Shaping a nanobody against a MarR family regulator

How does a small protein grip a surface where charged side chains sit among aromatic and aliphatic ones? Polar groups buried there give up their water and need new partners, while nonpolar groups need a close fit. That is the problem posed by this site on a bacterial MarR family transcriptional regulator, made of helices and a connecting loop.

Target sequence: MEKDQKLDAVLFFIIEKVHKAARRHSQEEFYKAGYDITLDQWLVLKKIYDADKINQNELAEALFKDKASITRILNLLLTKKLVKKTEDTDKRAFNLSLTPTGKQFYADLLIIVNKLRKQYTESISGAEQAELKKLLSKILDNIK

Starting nanobody (VHH): EVQLVESGGGLVQAGGSLRLSCVASGITISGSPLAWYRQPPGNERDWVATIGREAPRYADSVKGRFTVSRDNAKNTLYLQMNSLEPEDTATYYCWDYRRQIWGQGTLVTVSS

A model of the two together, with the target as the first chain:
Amino acid sequence: MEKDQKLDAVLFFIIEKVHKAARRHSQEEFYKAGYDITLDQWLVLKKIYDADKINQNELAEALFKDKASITRILNLLLTKKLVKKTEDTDKRAFNLSLTPTGKQFYADLLIIVNKLRKQYTESISGAEQAELKKLLSKILDNIK
Amino acid sequence: EVQLVESGGGLVQAGGSLRLSCVASGITISGSPLAWYRQPPGNERDWVATIGREAPRYADSVKGRFTVSRDNAKNTLYLQMNSLEPEDTATYYCWDYRRQIWGQGTLVTVSS
Repeated sequence: MEKDQKLDAVLFFIIEKVHKAARRHSQEEFYKAGYDITLDQWLVLKKIYDADKINQNELAEALFKDKASITRILNLLLTKKLVKKTEDTDKRAFNLSLTPTGKQFYADLLIIVNKLRKQYTESISGAEQAELKKLLSKILDNIK
Repeated sequence: EVQLVESGGGLVQAGGSLRLSCVASGITISGSPLAWYRQPPGNERDWVATIGREAPRYADSVKGRFTVSRDNAKNTLYLQMNSLEPEDTATYYCWDYRRQIWGQGTLVTVSS
């Protein structure tokens, strides 16, 4: 009978642990800093900020989430007045942008996110990070 | 110059109380998320409490015993510590999340 690796040595389990640990820790840090926002809501805010103009379908694709999940997150952000719907030429869906309050909220959270990014990659060189990104991208391509 | 200066630390018996102050200069604390952290001897800094625009938040280990507050007119953050336990022994620091600055710290020692 062929032996398998112990779970702690399995590559995809290591990836899952890193993902879950980083999510849990960042959620705690947002809470400690007094922000009532989830990591998913942060990622939506960031994507809207980076894109300048984006609709719900593009958000769902970019964040690897189904449309129902994106709609729920957007409704929360709209209720908090952090995002707004904008009129534009595309009739399929509204485009989204950050409100002035949303831009300030984003800027404040980014300070925390940048601190965490440095903490999580402590003792990992820029070259090592680039190689890791490259390898992860290859794995993603193999999955299709 | 932007500074946060803590005071009010000292030696207290278990069950006692202390009130810590953090006076800010060179900045206005209103609207900023401000926090207390503590560093027990030989350990890392642990989060204690935060006050921002919404209700204060507390670490589980201090809930019900500690109260964070601020006086914007005096540009001062406070930590009222009641029912102190030896495990509360630490250097207490104030922290400004927006400006990413620490105070110098004030030592609290809780004796048995």

All structures and changes in binding here are computed, and none is measured in a lab. Numbering runs sequentially along each chain, without an antibody scheme. Every swap is in the binder, and each mutant is compared with the parent, the best design so far.

At the start, the binder's framework W47 lies against target Y31 and K32. Binder T50, R57 and Y97 hydrogen-bond to the target's backbone, and binder E54 sits near the like charge of target D36.

P56I replaces a CDR2 proline that has no steady contact with the target. Would this mutant be a stronger or a weaker candidate for binding?

Result: Far stronger, the prediction suggests, and it becomes the parent. I56 makes no steady contact either, but binder R53 now rests against target Y35 and F105, and binder E54 gains a backbone hydrogen bond with target G34. Binder R57 and Y97 lose some packing. Removing proline's ring probably lets CDR2 settle into a better shape.

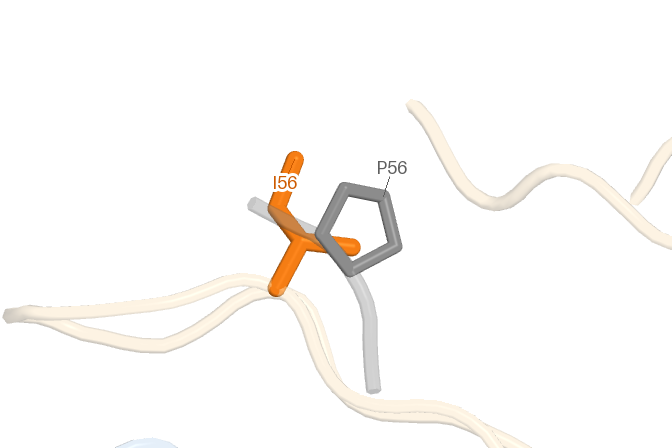
P56I, with the old side chain gray and the new one orange; target residues, blue in the close-ups, are too distant to be drawn here. Only one of the repeated predictions is pictured each time, with dashes for its possible hydrogen bonds; some don't hold up in repeat predictions, and the text doesn't count them.

G31D changes a CDR1 glycine with no steady target contact, and Q100L changes a CDR3 glutamine that lies against target I111. Where does this mutant land relative to the parent?

Result: Far below it in predicted binding. The model cannot place the mutant reliably on the target. Aspartate may restrict a bend that glycine allows, or leucine may fit poorly where glutamine sat, but the two effects cannot be separated.

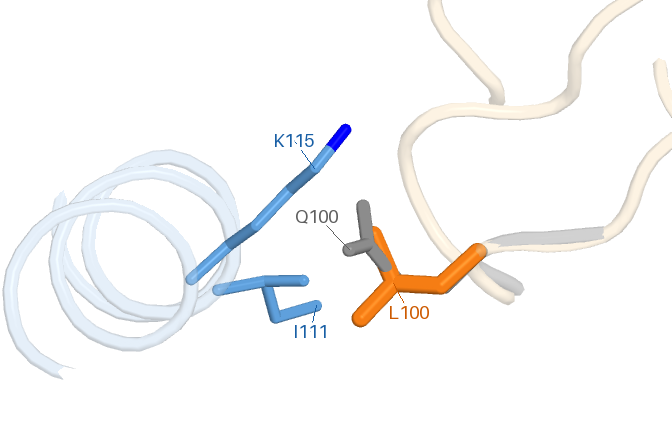
Q100L with target I111 and K115, the mutant laid onto the parent's pose.

E54D shortens a CDR2 glutamate. In the parent, E54 hydrogen-bonds to the backbone of target G34 and D36, contacts target Y35, D36 and F105, and forms a salt bridge with target K80. What verdict would you give this swap?

Result: Very unfavourable; modelled binding drops sharply. D54 still touches target Y35 and F105, but the salt bridge and hydrogen bonds are gone. Binder W47, R57 and Y97 also lose contacts. The charge is unchanged, so the likely trouble is reach: aspartate is one methylene shorter.

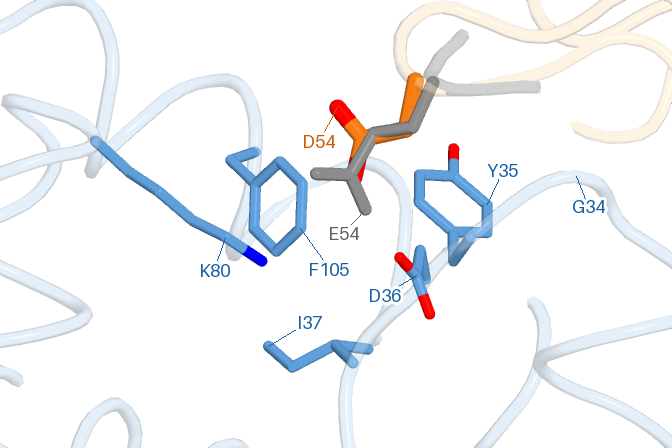
E54D with target G34, Y35, D36, I37, K80 and F105.

E54K puts a positive charge at the same position, where glutamate pairs with target K80 and holds the target loop. Is this mutant going to bind worse?

Result: Yes, it is predicted to bind worse. K54 finds no steady partner, binder R53 leaves target Y35 and F105, and binder W47 loses a backbone hydrogen bond to target K32. Together with E54D, this suggests that both length and negative charge matter. The contacts do not explain why lysine costs less than aspartate.

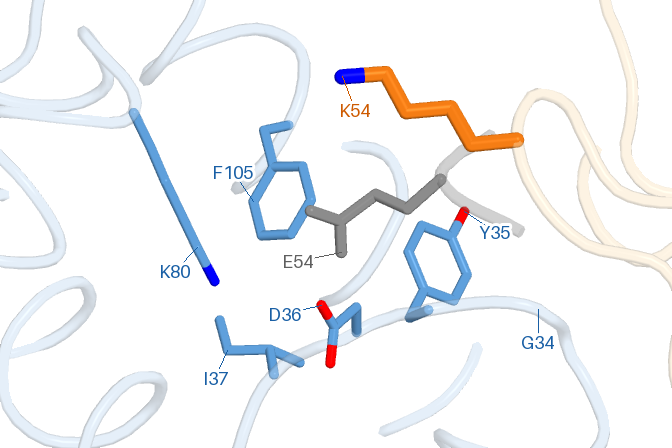
E54K with target G34, Y35, D36, I37, K80 and F105.

R99N replaces a CDR3 arginine that has no lasting contact with the target. What effect does it have on affinity?

Result: No discernible effect on computed affinity, and the parent stays. N99 also stays clear of the target, which probably explains the tolerance. Binder W47 loses its contact with target Y31, and binder Y97 its hydrogen bond to target K32, so neither interaction appears essential.

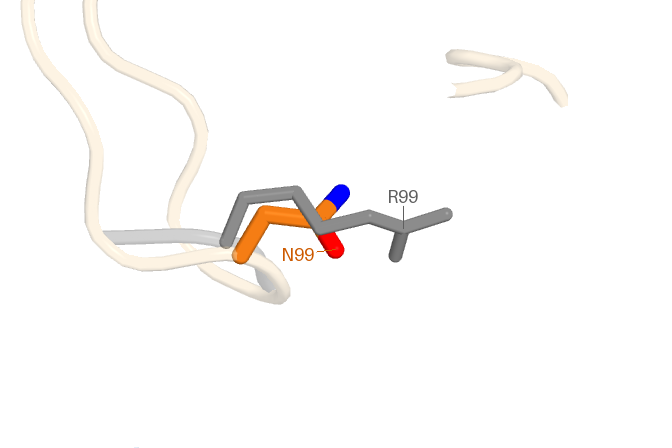
R99N, with no target residue near enough to be drawn.

S30E adds a negative charge in CDR1, where the serine has no steady target partner. Would this mutant bind less well than the parent?

Result: No, it is expected to bind about as well, and the swap is not kept. E30 makes no steady contact either. Its charge probably stays in water, where it neither helps nor hinders.

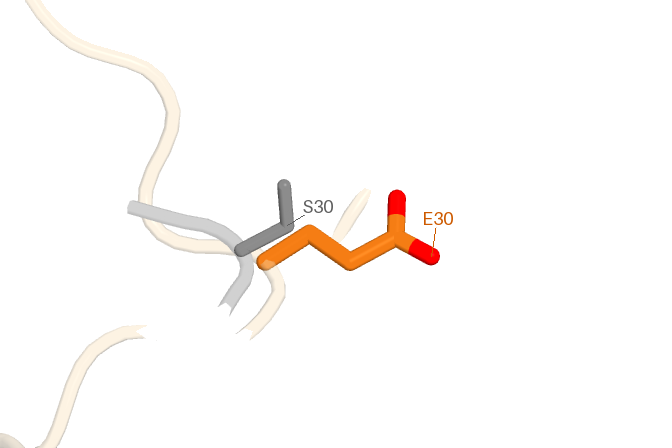
S30E, with no target residue close enough to appear.

R57V replaces the CDR2 arginine that lies against target Y31 and hydrogen-bonds to the backbone of target Y31 and Y35. Is this a stronger or a weaker candidate?

Result: Far weaker, by the prediction, with no dependable placement on the target. Arginine's long side chain can donate hydrogen bonds to exposed backbone carbonyls. Valine is short and has no side-chain donor, so the swap probably removes an anchor.

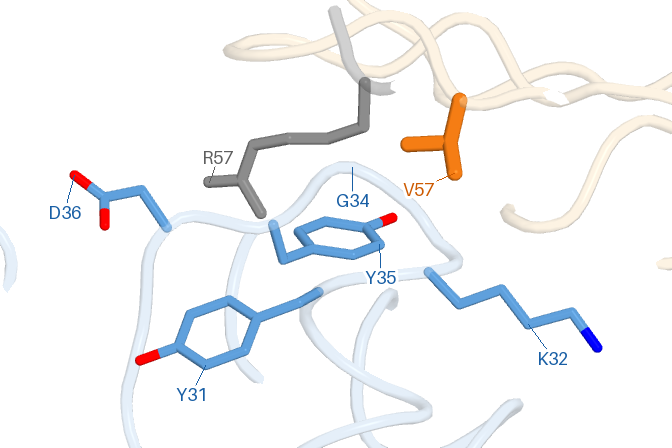
R57V with target Y31, K32, G34, Y35 and D36.

P33I changes a CDR1 proline that just brushes target A33 and Y35. It comes with R98N, at the CDR3 arginine that forms a salt bridge with target D108. Where does the pair land relative to the parent?

Result: Below it in modelled binding. Binder I33 contacts target Y35 and D108, while binder N98 makes only a neutral side chain's hydrogen bond to D108. Binder R57 gains a salt bridge with target D36, and binder Y97 loses its hydrogen bond. Giving up the charge pair at D108, or crowding that acid with a nonpolar group, could each account for the decline.

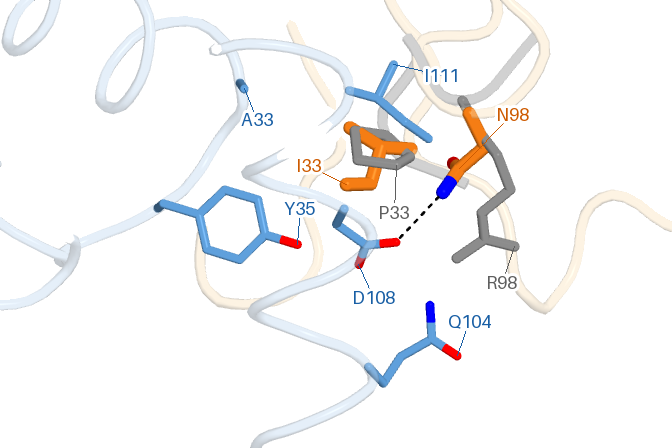
P33I and R98N with target A33, Y35, Q104, D108 and I111.

R53K changes a CDR2 arginine that rests on target Y35 and F105 and pairs with target D108. Alongside it, E54D shortens the glutamate that reaches target K80 and the loop backbone. What verdict would you give this pair?

Result: Very unfavourable; predicted binding falls steeply, and the model finds no trustworthy arrangement for the complex. Both charges are preserved, but E54D is already very costly alone and may be enough to explain this. Little can be concluded about lysine at binder position 53.

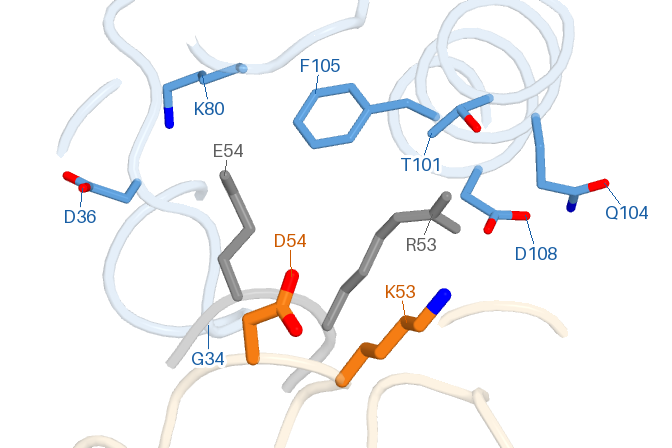
R53K and E54D with target G34, D36, K80, F105 and D108, the mutant laid onto the parent's pose.

Y97K replaces a CDR3 tyrosine that sits against target A33 and I112 and hydrogen-bonds to the backbone of target K32. Is this mutant going to bind worse?

Result: Yes, far worse in the model, which cannot settle on how it binds. Lysine probably fails to replace the ring's broad nonpolar face, and it brings a charge to a hydrophobic patch near target K32.

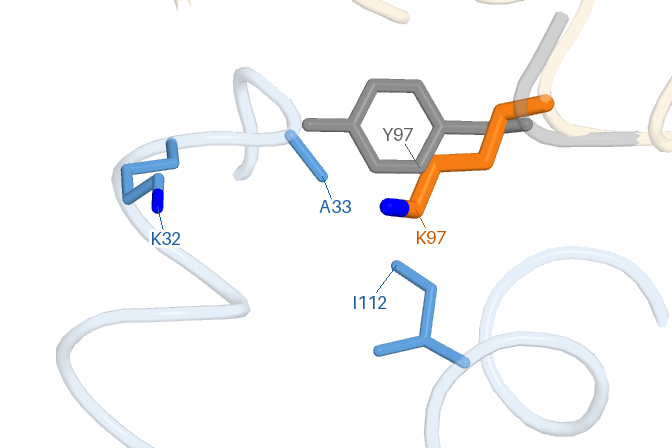
Y97K with target K32, A33 and I112.

Y97G removes that side chain altogether, including the ring that meets target A33 and I112. How does affinity respond?

Result: Predicted affinity decreases. G97 only grazes target I111, and the tyrosine's contacts are gone. The loss is smaller than with lysine, which suggests that an empty space here is less costly than an ill-suited charge.

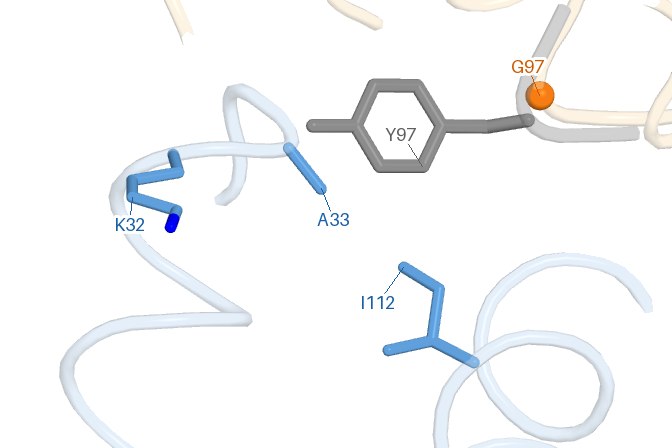
Y97G with target K32, A33 and I112.

P33L changes the CDR1 proline lightly touching target A33 and Y35, while G52S adds a side chain to a CDR2 glycine that skims target A33 and G34. Would this mutant bind less well than the parent?

Result: Yes, it is expected to bind far less well. The binder shifts on the target. Its L33 meets target I112, its S52 touches target Y35 and hydrogen-bonds to the backbone of target A33, and its R53 and R57 gain contacts. However, binder W47 and T50 lose their hydrogen bonds to target K32. Added bulk at either position may push the binder out of its seat.

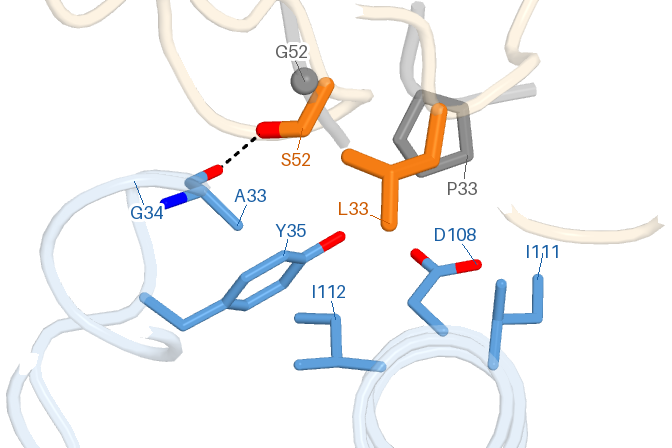
P33L and G52S with target A33, G34, Y35, D108 and I112, the parent laid onto the new pose.

R53Q removes the charge from the arginine that contacts target Y35 and F105 and forms a salt bridge with target D108. Is this a stronger or a weaker candidate?

Result: Neither; it seems equivalent in the prediction, and the parent stays. Q53 hydrogen-bonds to target D108 and gives up the aromatic contacts. A positive charge appears optional here, perhaps because binder R98 also pairs with D108.

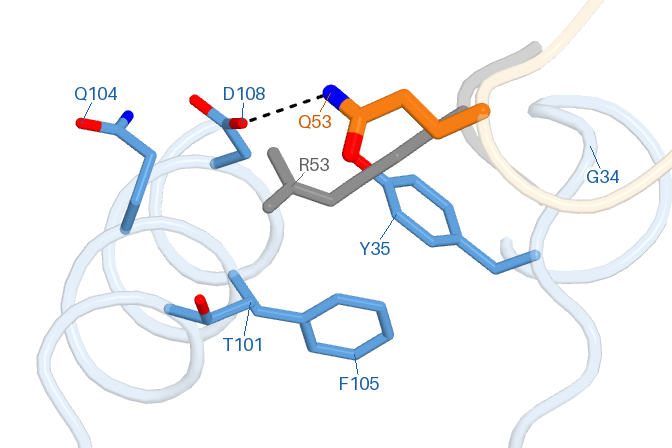
R53Q with target Y35, Q104, F105 and D108.

R53E reverses the charge of that same arginine, the partner of target Y35, F105 and D108. Where does this mutant land?

Result: Far below the parent in computed binding, with no reliable position on the target. Glutamate is nearly the same shape as the tolerated glutamine, so repulsion from target D108 is the likely cause.

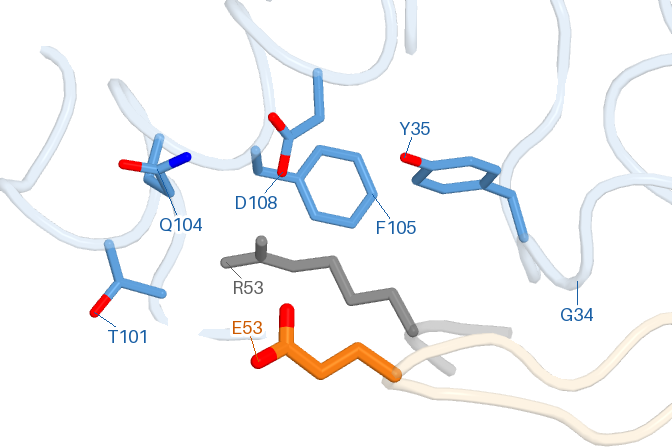
R53E with target Y35, Q104, F105 and D108, the mutant laid onto the parent's pose.

P33A trims the proline that brushes target A33 and Y35, and R53I puts a branched nonpolar side chain where arginine meets target Y35, F105 and D108. What verdict would you give these swaps?

Result: Favourable; predicted binding goes up, and the mutant becomes the parent, with P56I retained. Binder A33 lightly touches target A33, and binder I53 lies against target Y35. The salt bridge from position 53 disappears, along with the W47 contact and Y97 hydrogen bond that R99N also loses. Isoleucine may cover the aromatic ring without the cost of stripping water from a charge, or alanine may ease the fit. Neither swap is tested alone.

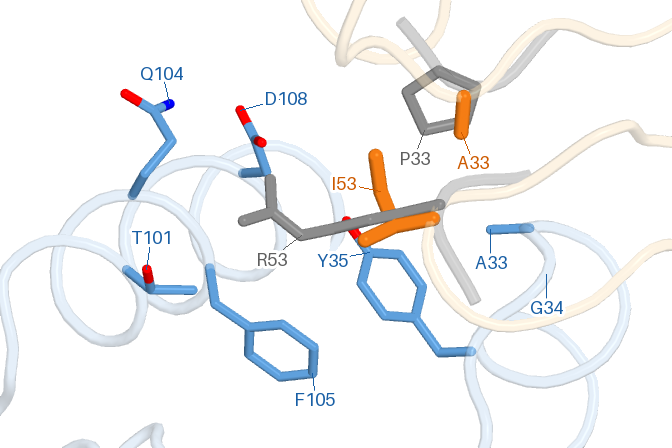
P33A and R53I with target A33, G34, Y35, F105 and D108.

A55G changes a CDR2 alanine whose backbone hydrogen-bonds with target G34, and R98K changes the arginine paired with target D108. Is this mutant going to bind worse than the new parent?

Result: Yes, it is predicted to bind far worse. Binder G55 only grazes target G34, and binder K98 makes faint contact with target Q104, D108 and I111, without the salt bridge. Binder E54 loses its contact with target Y35 and binder R57 its hydrogen bond to target Y31, despite some contacts regained elsewhere. Glycine may loosen CDR2, and lysine may not reproduce arginine's geometry; either could be responsible.

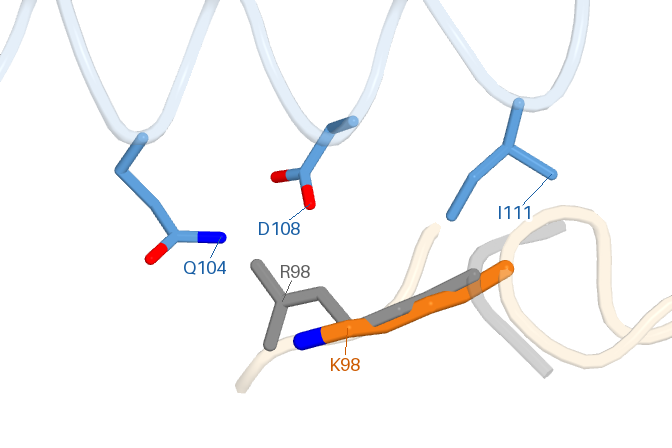
R98K with target Q104, D108 and I111.

The best design overall carries P33A, R53I and P56I. It is predicted to bind far better than the start, and its interface is modelled with confidence.

Final sequence: EVQLVESGGGLVQAGGSLRLSCVASGITISGSALAWYRQPPGNERDWVATIGIEAIRYADSVKGRFTVSRDNAKNTLYLQMNSLEPEDTATYYCWDYRRQIWGQGTLVTVSS

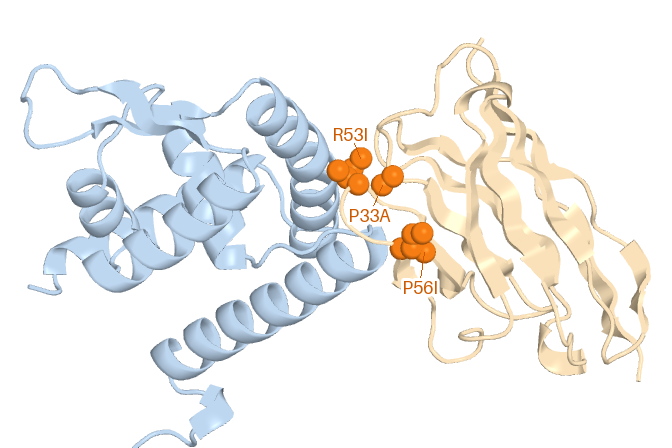
The final complex, with the target pale blue, the binder pale orange and the side chains that differ from the start as orange spheres.

What does this target want from a binder? The predictions favor a CDR2 that holds the exposed backbone from target Y31 to D36, using binder T50, E54, A55 and R57, with framework W47 against target K32. Binder position 54 needs glutamate's reach and charge to meet target K80, position 57 suits arginine's long hydrogen-bond donor, and position 56 does better with isoleucine than proline. In CDR3, the predictions favor tyrosine at 97 against target A33 and I112, and the best design keeps R98 on target D108 and Q100 on target I111.

Binder position 53 accepts a neutral side chain, and isoleucine there is favored together with alanine at 33. Positions 30 and 99 tolerate the polar swaps tried. The predictions argue against an acid at 53, a shorter or positive side chain at 54, valine at 57, and lysine or glycine at 97. Less certainly, since the evidence comes from paired swaps, they also argue against added bulk at 33 or 52, glycine at 55 and replacing R98.